# Mutating a minibinder against a Chitinophagaceae universal stress protein

The target is a universal stress protein from Chitinophagaceae.

Target sequence: MTNILVPTDFTAYSLMMAEQAMKNGNYEKCNIVLFHAFQPPVSPLDMLGAGHRDPSCELMSEPFRQACKQLKDSHGSRINKIIVRCMTGSTRSVFRNFVEANDIDLIYCPEDYYFKPVHDRSVDPQFLFKKCGVPVLKSGVRKTEPVYEQPFMPSFPMAAQ

Starting binder sequence: HPPVYLSPEEIIEAFRLFYLANPDYQEDEDEELVDELAEMMLQNMLRQFHIVVPEEDLPELREGSVRIIRELRQ

The two are predicted to dock like this:
Amino acid sequence: MTNILVPTDFTAYSLMMAEQAMKNGNYEKCNIVLFHAFQPPVSPLDMLGAGHRDPSCELMSEPFRQACKQLKDSHGSRINKIIVRCMTGSTRSVFRNFVEANDIDLIYCPEDYYFKPVHDRSVDPQFLFKKCGVPVLKSGVRKTEPVYEQPFMPSFPMAAQ
Amino acid sequence: HPPVYLSPEEIIEAFRLFYLANPDYQEDEDEELVDELAEMMLQNMLRQFHIVVPEEDLPELREGSVRIIRELRQ
């Protein structure tokens, strides 16, 4: 069983990356670990604010949860599970511990990856991936961002909100 | 969170304090990656504290953030 880490912005964009990650190799069956990192609160006053809550609860919308289920169900012969794992930390040492603790075998982060912060404490994961102890796969089946095949399809609600 | 307006000098001093407040960043001593570390830290700080930066000031802040890290590593 191959554990593939894929960065997530909690939108369909990251699920398309997860699908590309699964297709990029000859894995018999894989787990998809959707990853997001958050900067820790810096001061006690930050901890008293409304943004003190665990951000993953607010970012995990019902449409996103359903899209994860649909992706897994449509690839049930190749995807064992899709799970979301958030890291509180923004350093490479914490990320290496995360990689070990979650048995990550490889990271999929395509060459055209675009980081869009979805929370005030969201961390661009690309620095964390440098020299992290597992392969980082940059190439994908697609060389461009997903195109909207209809006149306009909004991203998941968090991007629109 | 209302926007915070700071001069480049004030932002560089805030960056110094941000680096000093985070021992885990100080443990990352890979000089090959210092520009990337500084950029990630700068962007994290600006975003977390809602600091508004004119586009014209970014080159100065990027140079200053790298300089701060190098000074404090000595």

Every structure and binding outcome here comes from computation, and none from experiment.

## Asn44Leu and Gln48Met

Problem. In the binder's third helix, Asn44 hydrogen-bonds to target Gln39, and Gln48 rests against target Arg121. Do Asn44Leu and Gln48Met bring stronger predicted binding than the starting design has?

Solution. Yes, predicted binding is stronger, and both mutations are kept. Leu44 contacts target Gln39, Arg121 and Val123, while Met48 contacts Gln39, Val42 and Arg121. Nonpolar side chains probably suit these valines and the hydrocarbon stems of their polar neighbours, though the credit cannot be divided.

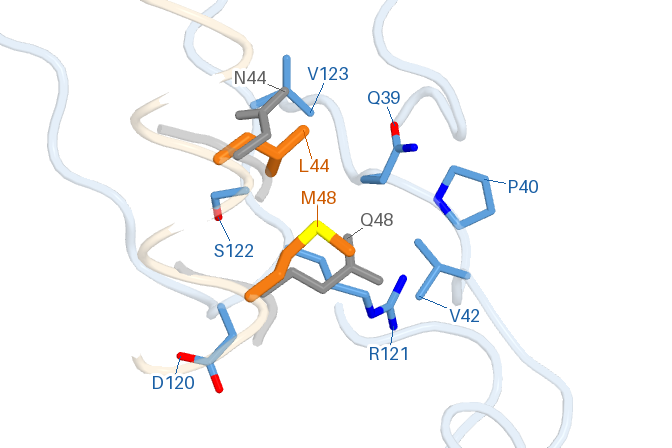
Asn44Leu and Gln48Met near target Gln39, Val42, Arg121 and Val123, with old side chains gray, new ones orange and target residues blue. Throughout, dashed lines are the polar contacts of just the one model drawn; a bond that most other predictions lack is treated as absent in the text.

## Phe18Tyr

Problem. Phe18, in the binder's first helix, makes no lasting target contact. Does Phe18Tyr give better predicted affinity than the best design so far?

Solution. Yes, predicted affinity improves, and Tyr18 is carried forward. It just grazes target Gln39. The added hydroxyl may suit that amide, but so light a contact explains little.

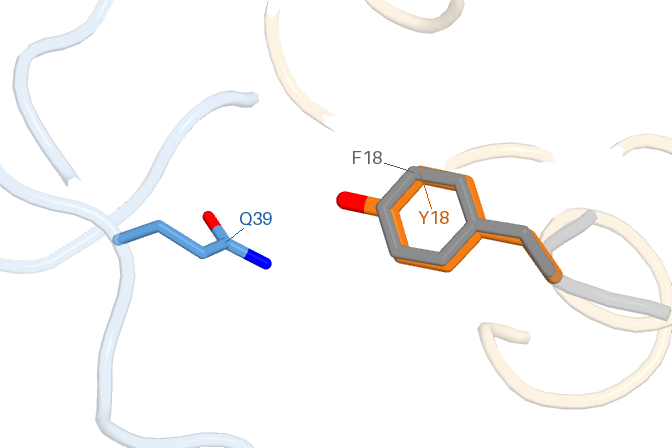
Phe18Tyr beside target Gln39.

## Pro2His

Problem. Binder Pro2 lies in the N-terminal loop, without stable target contact. Would Pro2His be expected to hold the target more firmly than the best design so far does?

Solution. No, about as firmly, so Pro2 stays. His2 also fails to engage the target, which probably explains the indifference.

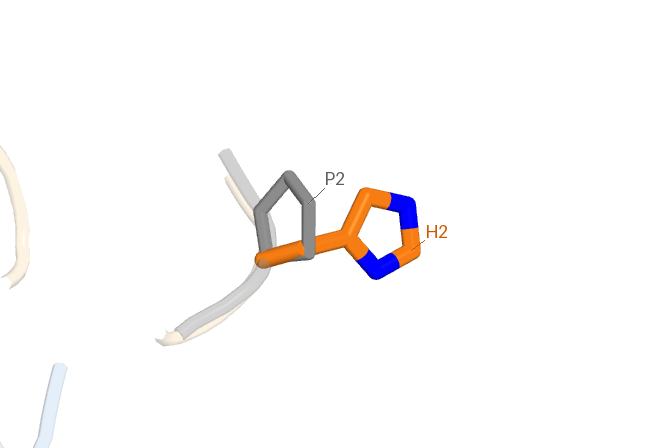
Pro2His, with the old binder overlaid on the new pose and no target residue near enough to draw.

## Glu32Lys

Problem. Glu32, in a binder loop, forms a salt bridge with target Lys131. Does Glu32Lys strengthen predicted binding?

Solution. No, predicted binding weakens, and Glu32 stays. Lys32 only brushes Lys131. Losing the attraction between opposite charges is the likely cost.

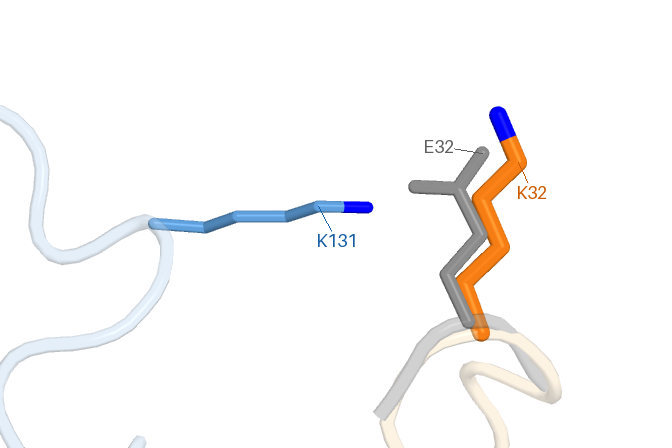
Glu32Lys beside target Lys131.

## Arg47Phe

Problem. Arg47, in the binder's third helix, lies against target Pro117 and Asp120 and hydrogen-bonds to the backbone of Asp120 and Ser122. Does Arg47Phe give better predicted affinity?

Solution. No, predicted affinity is far poorer, and the variant is dropped. Phe47 still touches Pro117 and Asp120, but its ring cannot make those hydrogen bonds. The binder moves, and its Leu44 and Met48 lose target Arg121, suggesting that the arginine anchors this helix.

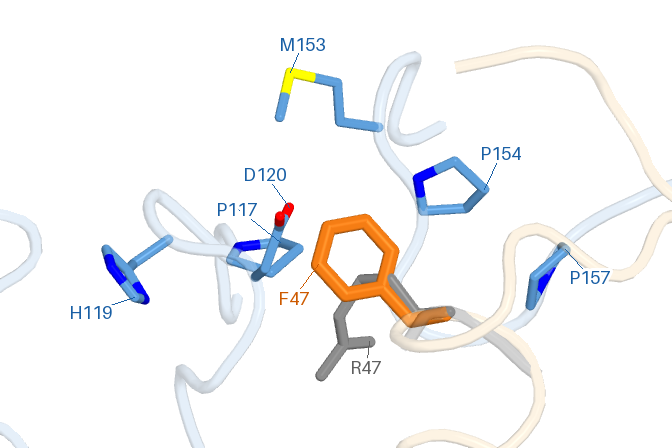
Arg47Phe near target Pro117, His119 and Asp120, with the old binder overlaid on the new pose.

## Glu36Gln

Problem. Glu36, in the binder's third helix, leans on target Phe127. Is the target predicted to be bound more firmly with Glu36Gln?

Solution. No, about as firmly, and Glu36 stays. The similarly shaped Gln36 keeps the Phe127 contact, which apparently needs no negative charge.

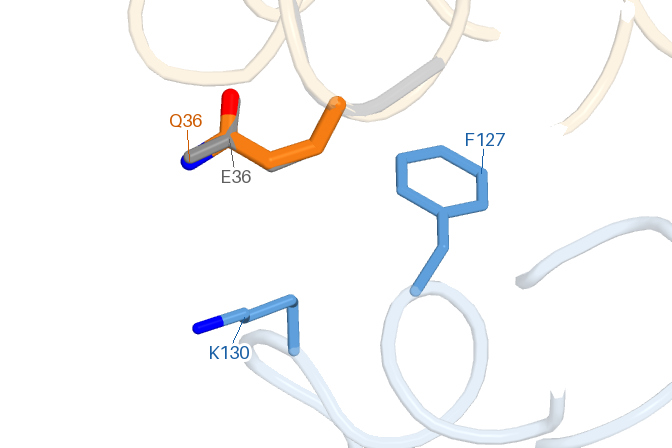
Glu36Gln near target Phe127 and Lys130.

## Asp28Gly and Phe49Trp

Problem. Binder loop residue Asp28 forms a salt bridge with target Arg92, and Phe49, in the third helix, touches target Val42. Do Asp28Gly and Phe49Trp bring stronger predicted binding?

Solution. No, predicted binding weakens greatly, and neither is kept. Trp49 still touches Val42, but Gly28 loses the salt bridge, and new polar contacts elsewhere do not compensate. The missing charge and a looser loop are plausible causes, although tryptophan's bulk may contribute.

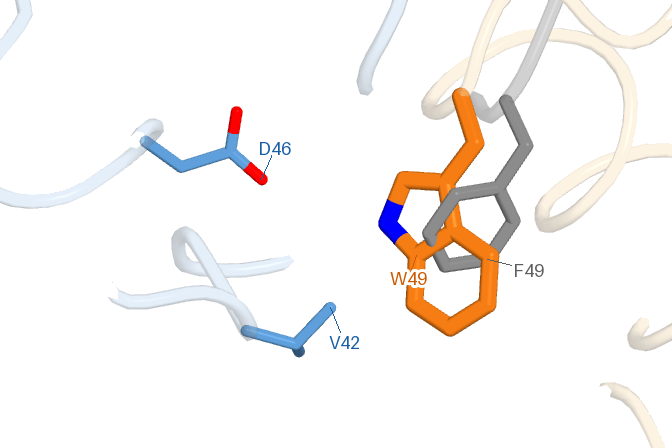
Phe49Trp near target Val42 and Asp46.

## Glu32Gly

Problem. Binder Glu32 pairs with target Lys131 from its loop. Does Glu32Gly give better predicted affinity than the best design so far?

Solution. No, predicted affinity is poorer, so Glu32 remains. Gly32 makes no lasting contact, and binder Leu33 also loses Lys131. Since both glycine and lysine do worse, the acid itself appears valuable.

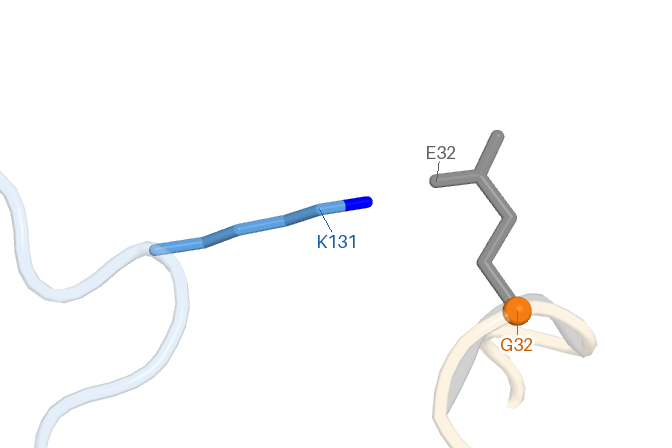
Glu32Gly beside target Lys131.

## Leu44Trp and Arg47Tyr

Problem. In the binder's third helix, Leu44 nestles among target Gln39, Arg121 and Val123, while Arg47 bonds to the backbone of target Asp120 and Ser122. Would Leu44Trp with Arg47Tyr be expected to hold the target more firmly?

Solution. No, far less firmly, and both are discarded. The prediction finds no reliable placement for the binder, so new contacts cannot be read. Crowding at 44, loss of the arginine's bonds, or both could be responsible.

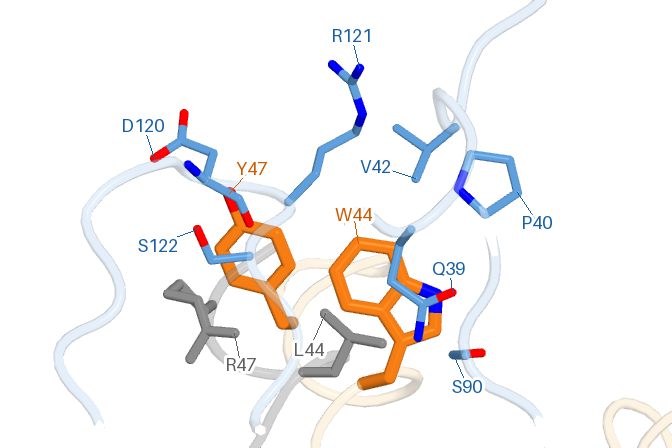
Leu44Trp and Arg47Tyr near target Gln39, Val42, Asp120, Arg121 and Ser122.

## Leu44Lys

Problem. Binder Leu44 offers a nonpolar surface to target Gln39, Arg121 and Val123. Does Leu44Lys bring stronger predicted binding?

Solution. No, predicted binding is far weaker, and Leu44 stays. How the binder sits again becomes uncertain. A positive charge is probably unwelcome between Arg121 and the nonpolar Val123, where neutral asparagine and leucine both fit.

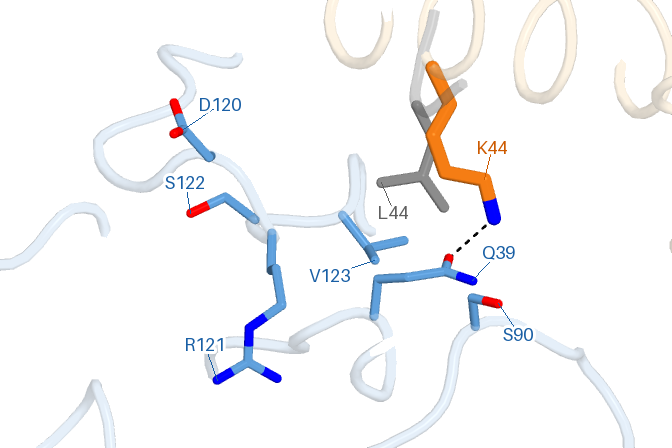
Leu44Lys near target Gln39, Arg121 and Val123.

## Asp57Tyr

Problem. Asp57, in the binder's fourth helix, has no persistent target contact. Does Asp57Tyr give better predicted affinity?

Solution. Yes, predicted affinity is better, and this variant becomes the best design so far. Tyr57 does not engage the target either, but binder Asp30 gains a salt bridge with target Arg92. Any effect seems indirect, and the contacts do not show how it arises.

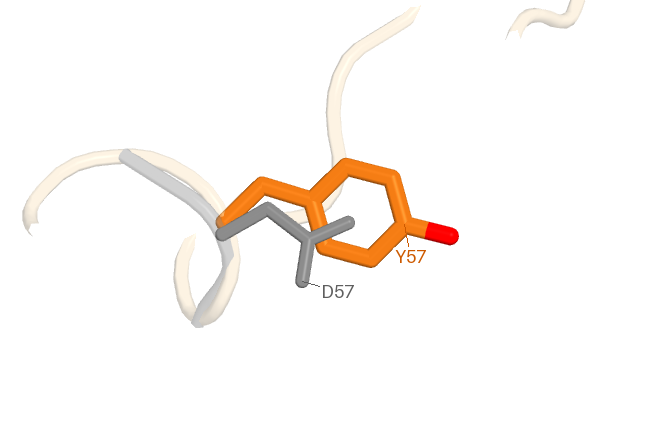
Asp57Tyr, with no target residue near enough to draw.

## Asp30Glu

Problem. Binder loop residue Asp30 now forms salt bridges with target Arg92 and Lys131. Is the target predicted to be bound more firmly with Asp30Glu?

Solution. No, less firmly, so Asp30 stays. Glu30 keeps Lys131 but loses Arg92, and binder Leu33 slips off Lys131. The charge is unchanged, so the shorter aspartate probably positions it better.

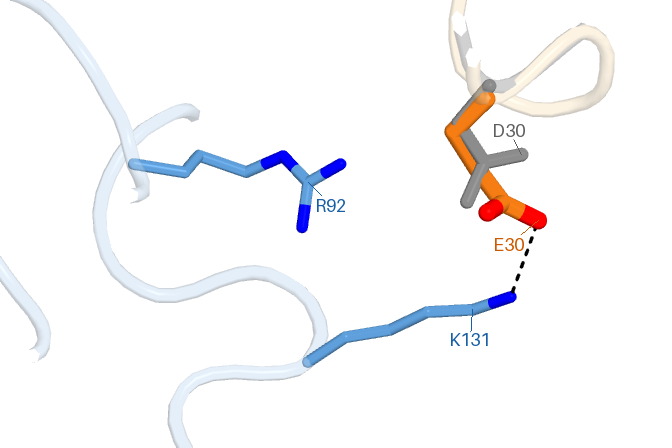
Asp30Glu near target Arg92 and Lys131.

## Met48Trp and Phe49His

Problem. In the binder's third helix, Met48 contacts target Gln39, Val42 and Arg121, and Phe49 shares Val42. Do Met48Trp and Phe49His strengthen predicted binding?

Solution. No, predicted binding weakens, and neither is kept. Trp48 spreads across target Pro40, Pro41, Val42, Asp46, His52 and Arg121, but His49 loses Val42 and binder Leu44 loses Arg121. The broader contact may come at the expense of a snug fit, though either mutation could be at fault.

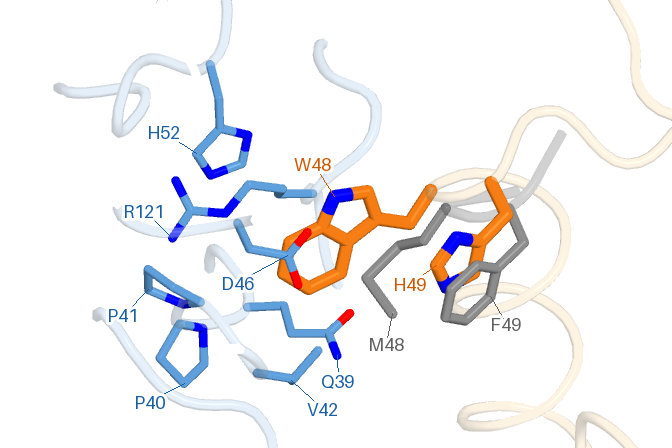
Met48Trp and Phe49His near target Pro40, Pro41, Val42, Asp46, His52 and Arg121.

## Asp24Tyr and Glu36Lys

Problem. Asp24, in the binder's second helix, skims target Thr91, while Glu36, in the third, leans on target Phe127. Do Asp24Tyr and Glu36Lys give better predicted affinity?

Solution. No, predicted affinity is poorer, and both are dropped. Tyr24 still only skims Thr91, and Lys36 touches Phe127 and Lys130. Binder Met40 loses target Val123, and Met48 loses Val42. Repulsion from Lys130 would fit the tolerance of neutral glutamine at 36, but this variant does not isolate it.

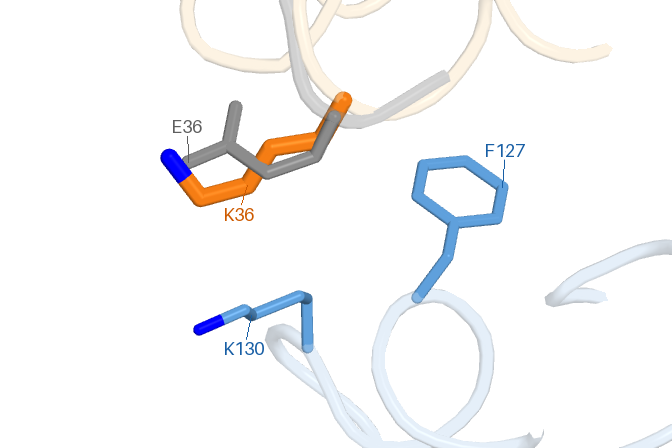
Glu36Lys near target Phe127 and Lys130.

## Asp28Val and Arg47Asn

Problem. Binder Asp28 pairs with target Arg92, and binder Arg47 bonds to the backbone of target Asp120 and Ser122. Would Asp28Val with Arg47Asn be expected to hold the target more firmly?

Solution. No, far less firmly, and neither is kept. The binder repositions, and its Glu29 takes over Arg92 while Val28 makes no lasting contact. Asn47 bonds to the backbone of His119 and Asp120 but misses Ser122. Asparagine may be too short to replace arginine, although losing Asp28 could also explain the drop.

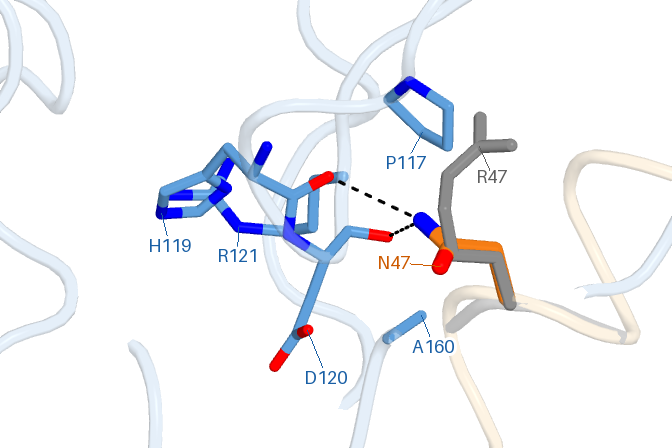
Arg47Asn near target Pro117, His119, Asp120 and Arg121, with the old binder overlaid on the new pose.

## Leu37His and Arg47Met

Problem. In the binder's third helix, Leu37 rests on target Phe127, and Arg47 grips the target loop at Pro117, Asp120 and Ser122. Do Leu37His and Arg47Met bring stronger predicted binding?

Solution. No, predicted binding is far weaker, and both are discarded. His37 keeps Phe127, while Met47 touches target Pro117 and Pro157 without the backbone bonds. The binder is displaced, and its Met40 loses target Ser90 and Val123. Losing the arginine is the likely cause, given the Arg47Phe result, though His37 may contribute.

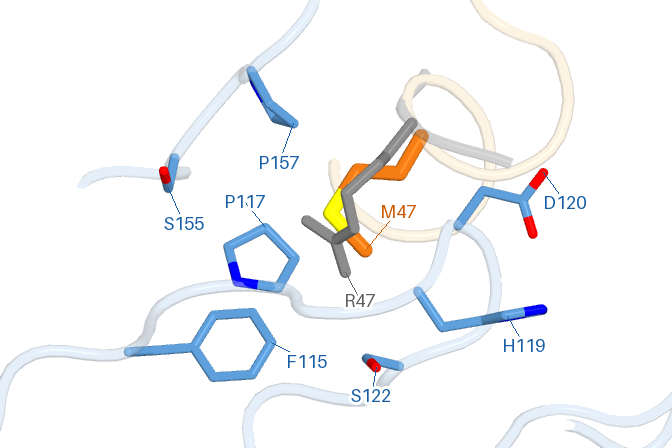
Arg47Met near target Pro117, Asp120, Ser122 and Pro157, with the old binder overlaid on the new pose.

## What this target wants from a binder

The best design overall carries Phe18Tyr, Asn44Leu, Gln48Met and Asp57Tyr. It is predicted to bind far better than the starting design, through a confidently modelled interface.

Final binder sequence: HPPVYLSPEEIIEAFRLYYLANPDYQEDEDEELVDELAEMMLQLMLRMFHIVVPEEYLPELREGSVRIIRELRQ

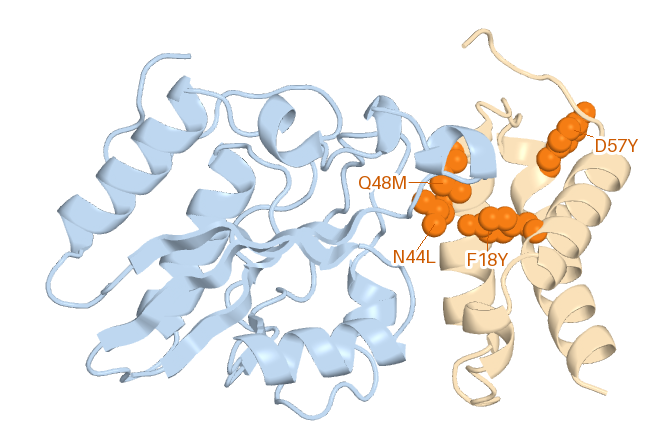
The final complex, with the target pale blue, the binder pale orange and the side chains that differ from the start shown as orange spheres.

The predictions favor arginine at binder position 47, bonding to the backbone of target Asp120 and Ser122. Around it they favor nonpolar side chains: Leu44, Met48 and Phe49 cover the target patch of Gln39, Val42, Arg121 and Val123, while Leu37 and Met40 meet target Phe127. Position 36 accepts glutamate or glutamine.

They also favor an acidic binder loop, with Asp28, the short Asp30 and Glu32 facing target Arg92 and Lys131. Binder Tyr25 hydrogen-bonds to target Ser90, though no variant tests it. Tyrosines at 18 and 57 help for reasons the contacts leave unclear.

The predictions disfavor replacing Arg47, removing the loop's acids, lengthening Asp30 and placing lysine at 32 or 44. Tryptophan at 44, 48 or 49 also warrants caution, although it appears only alongside other mutations.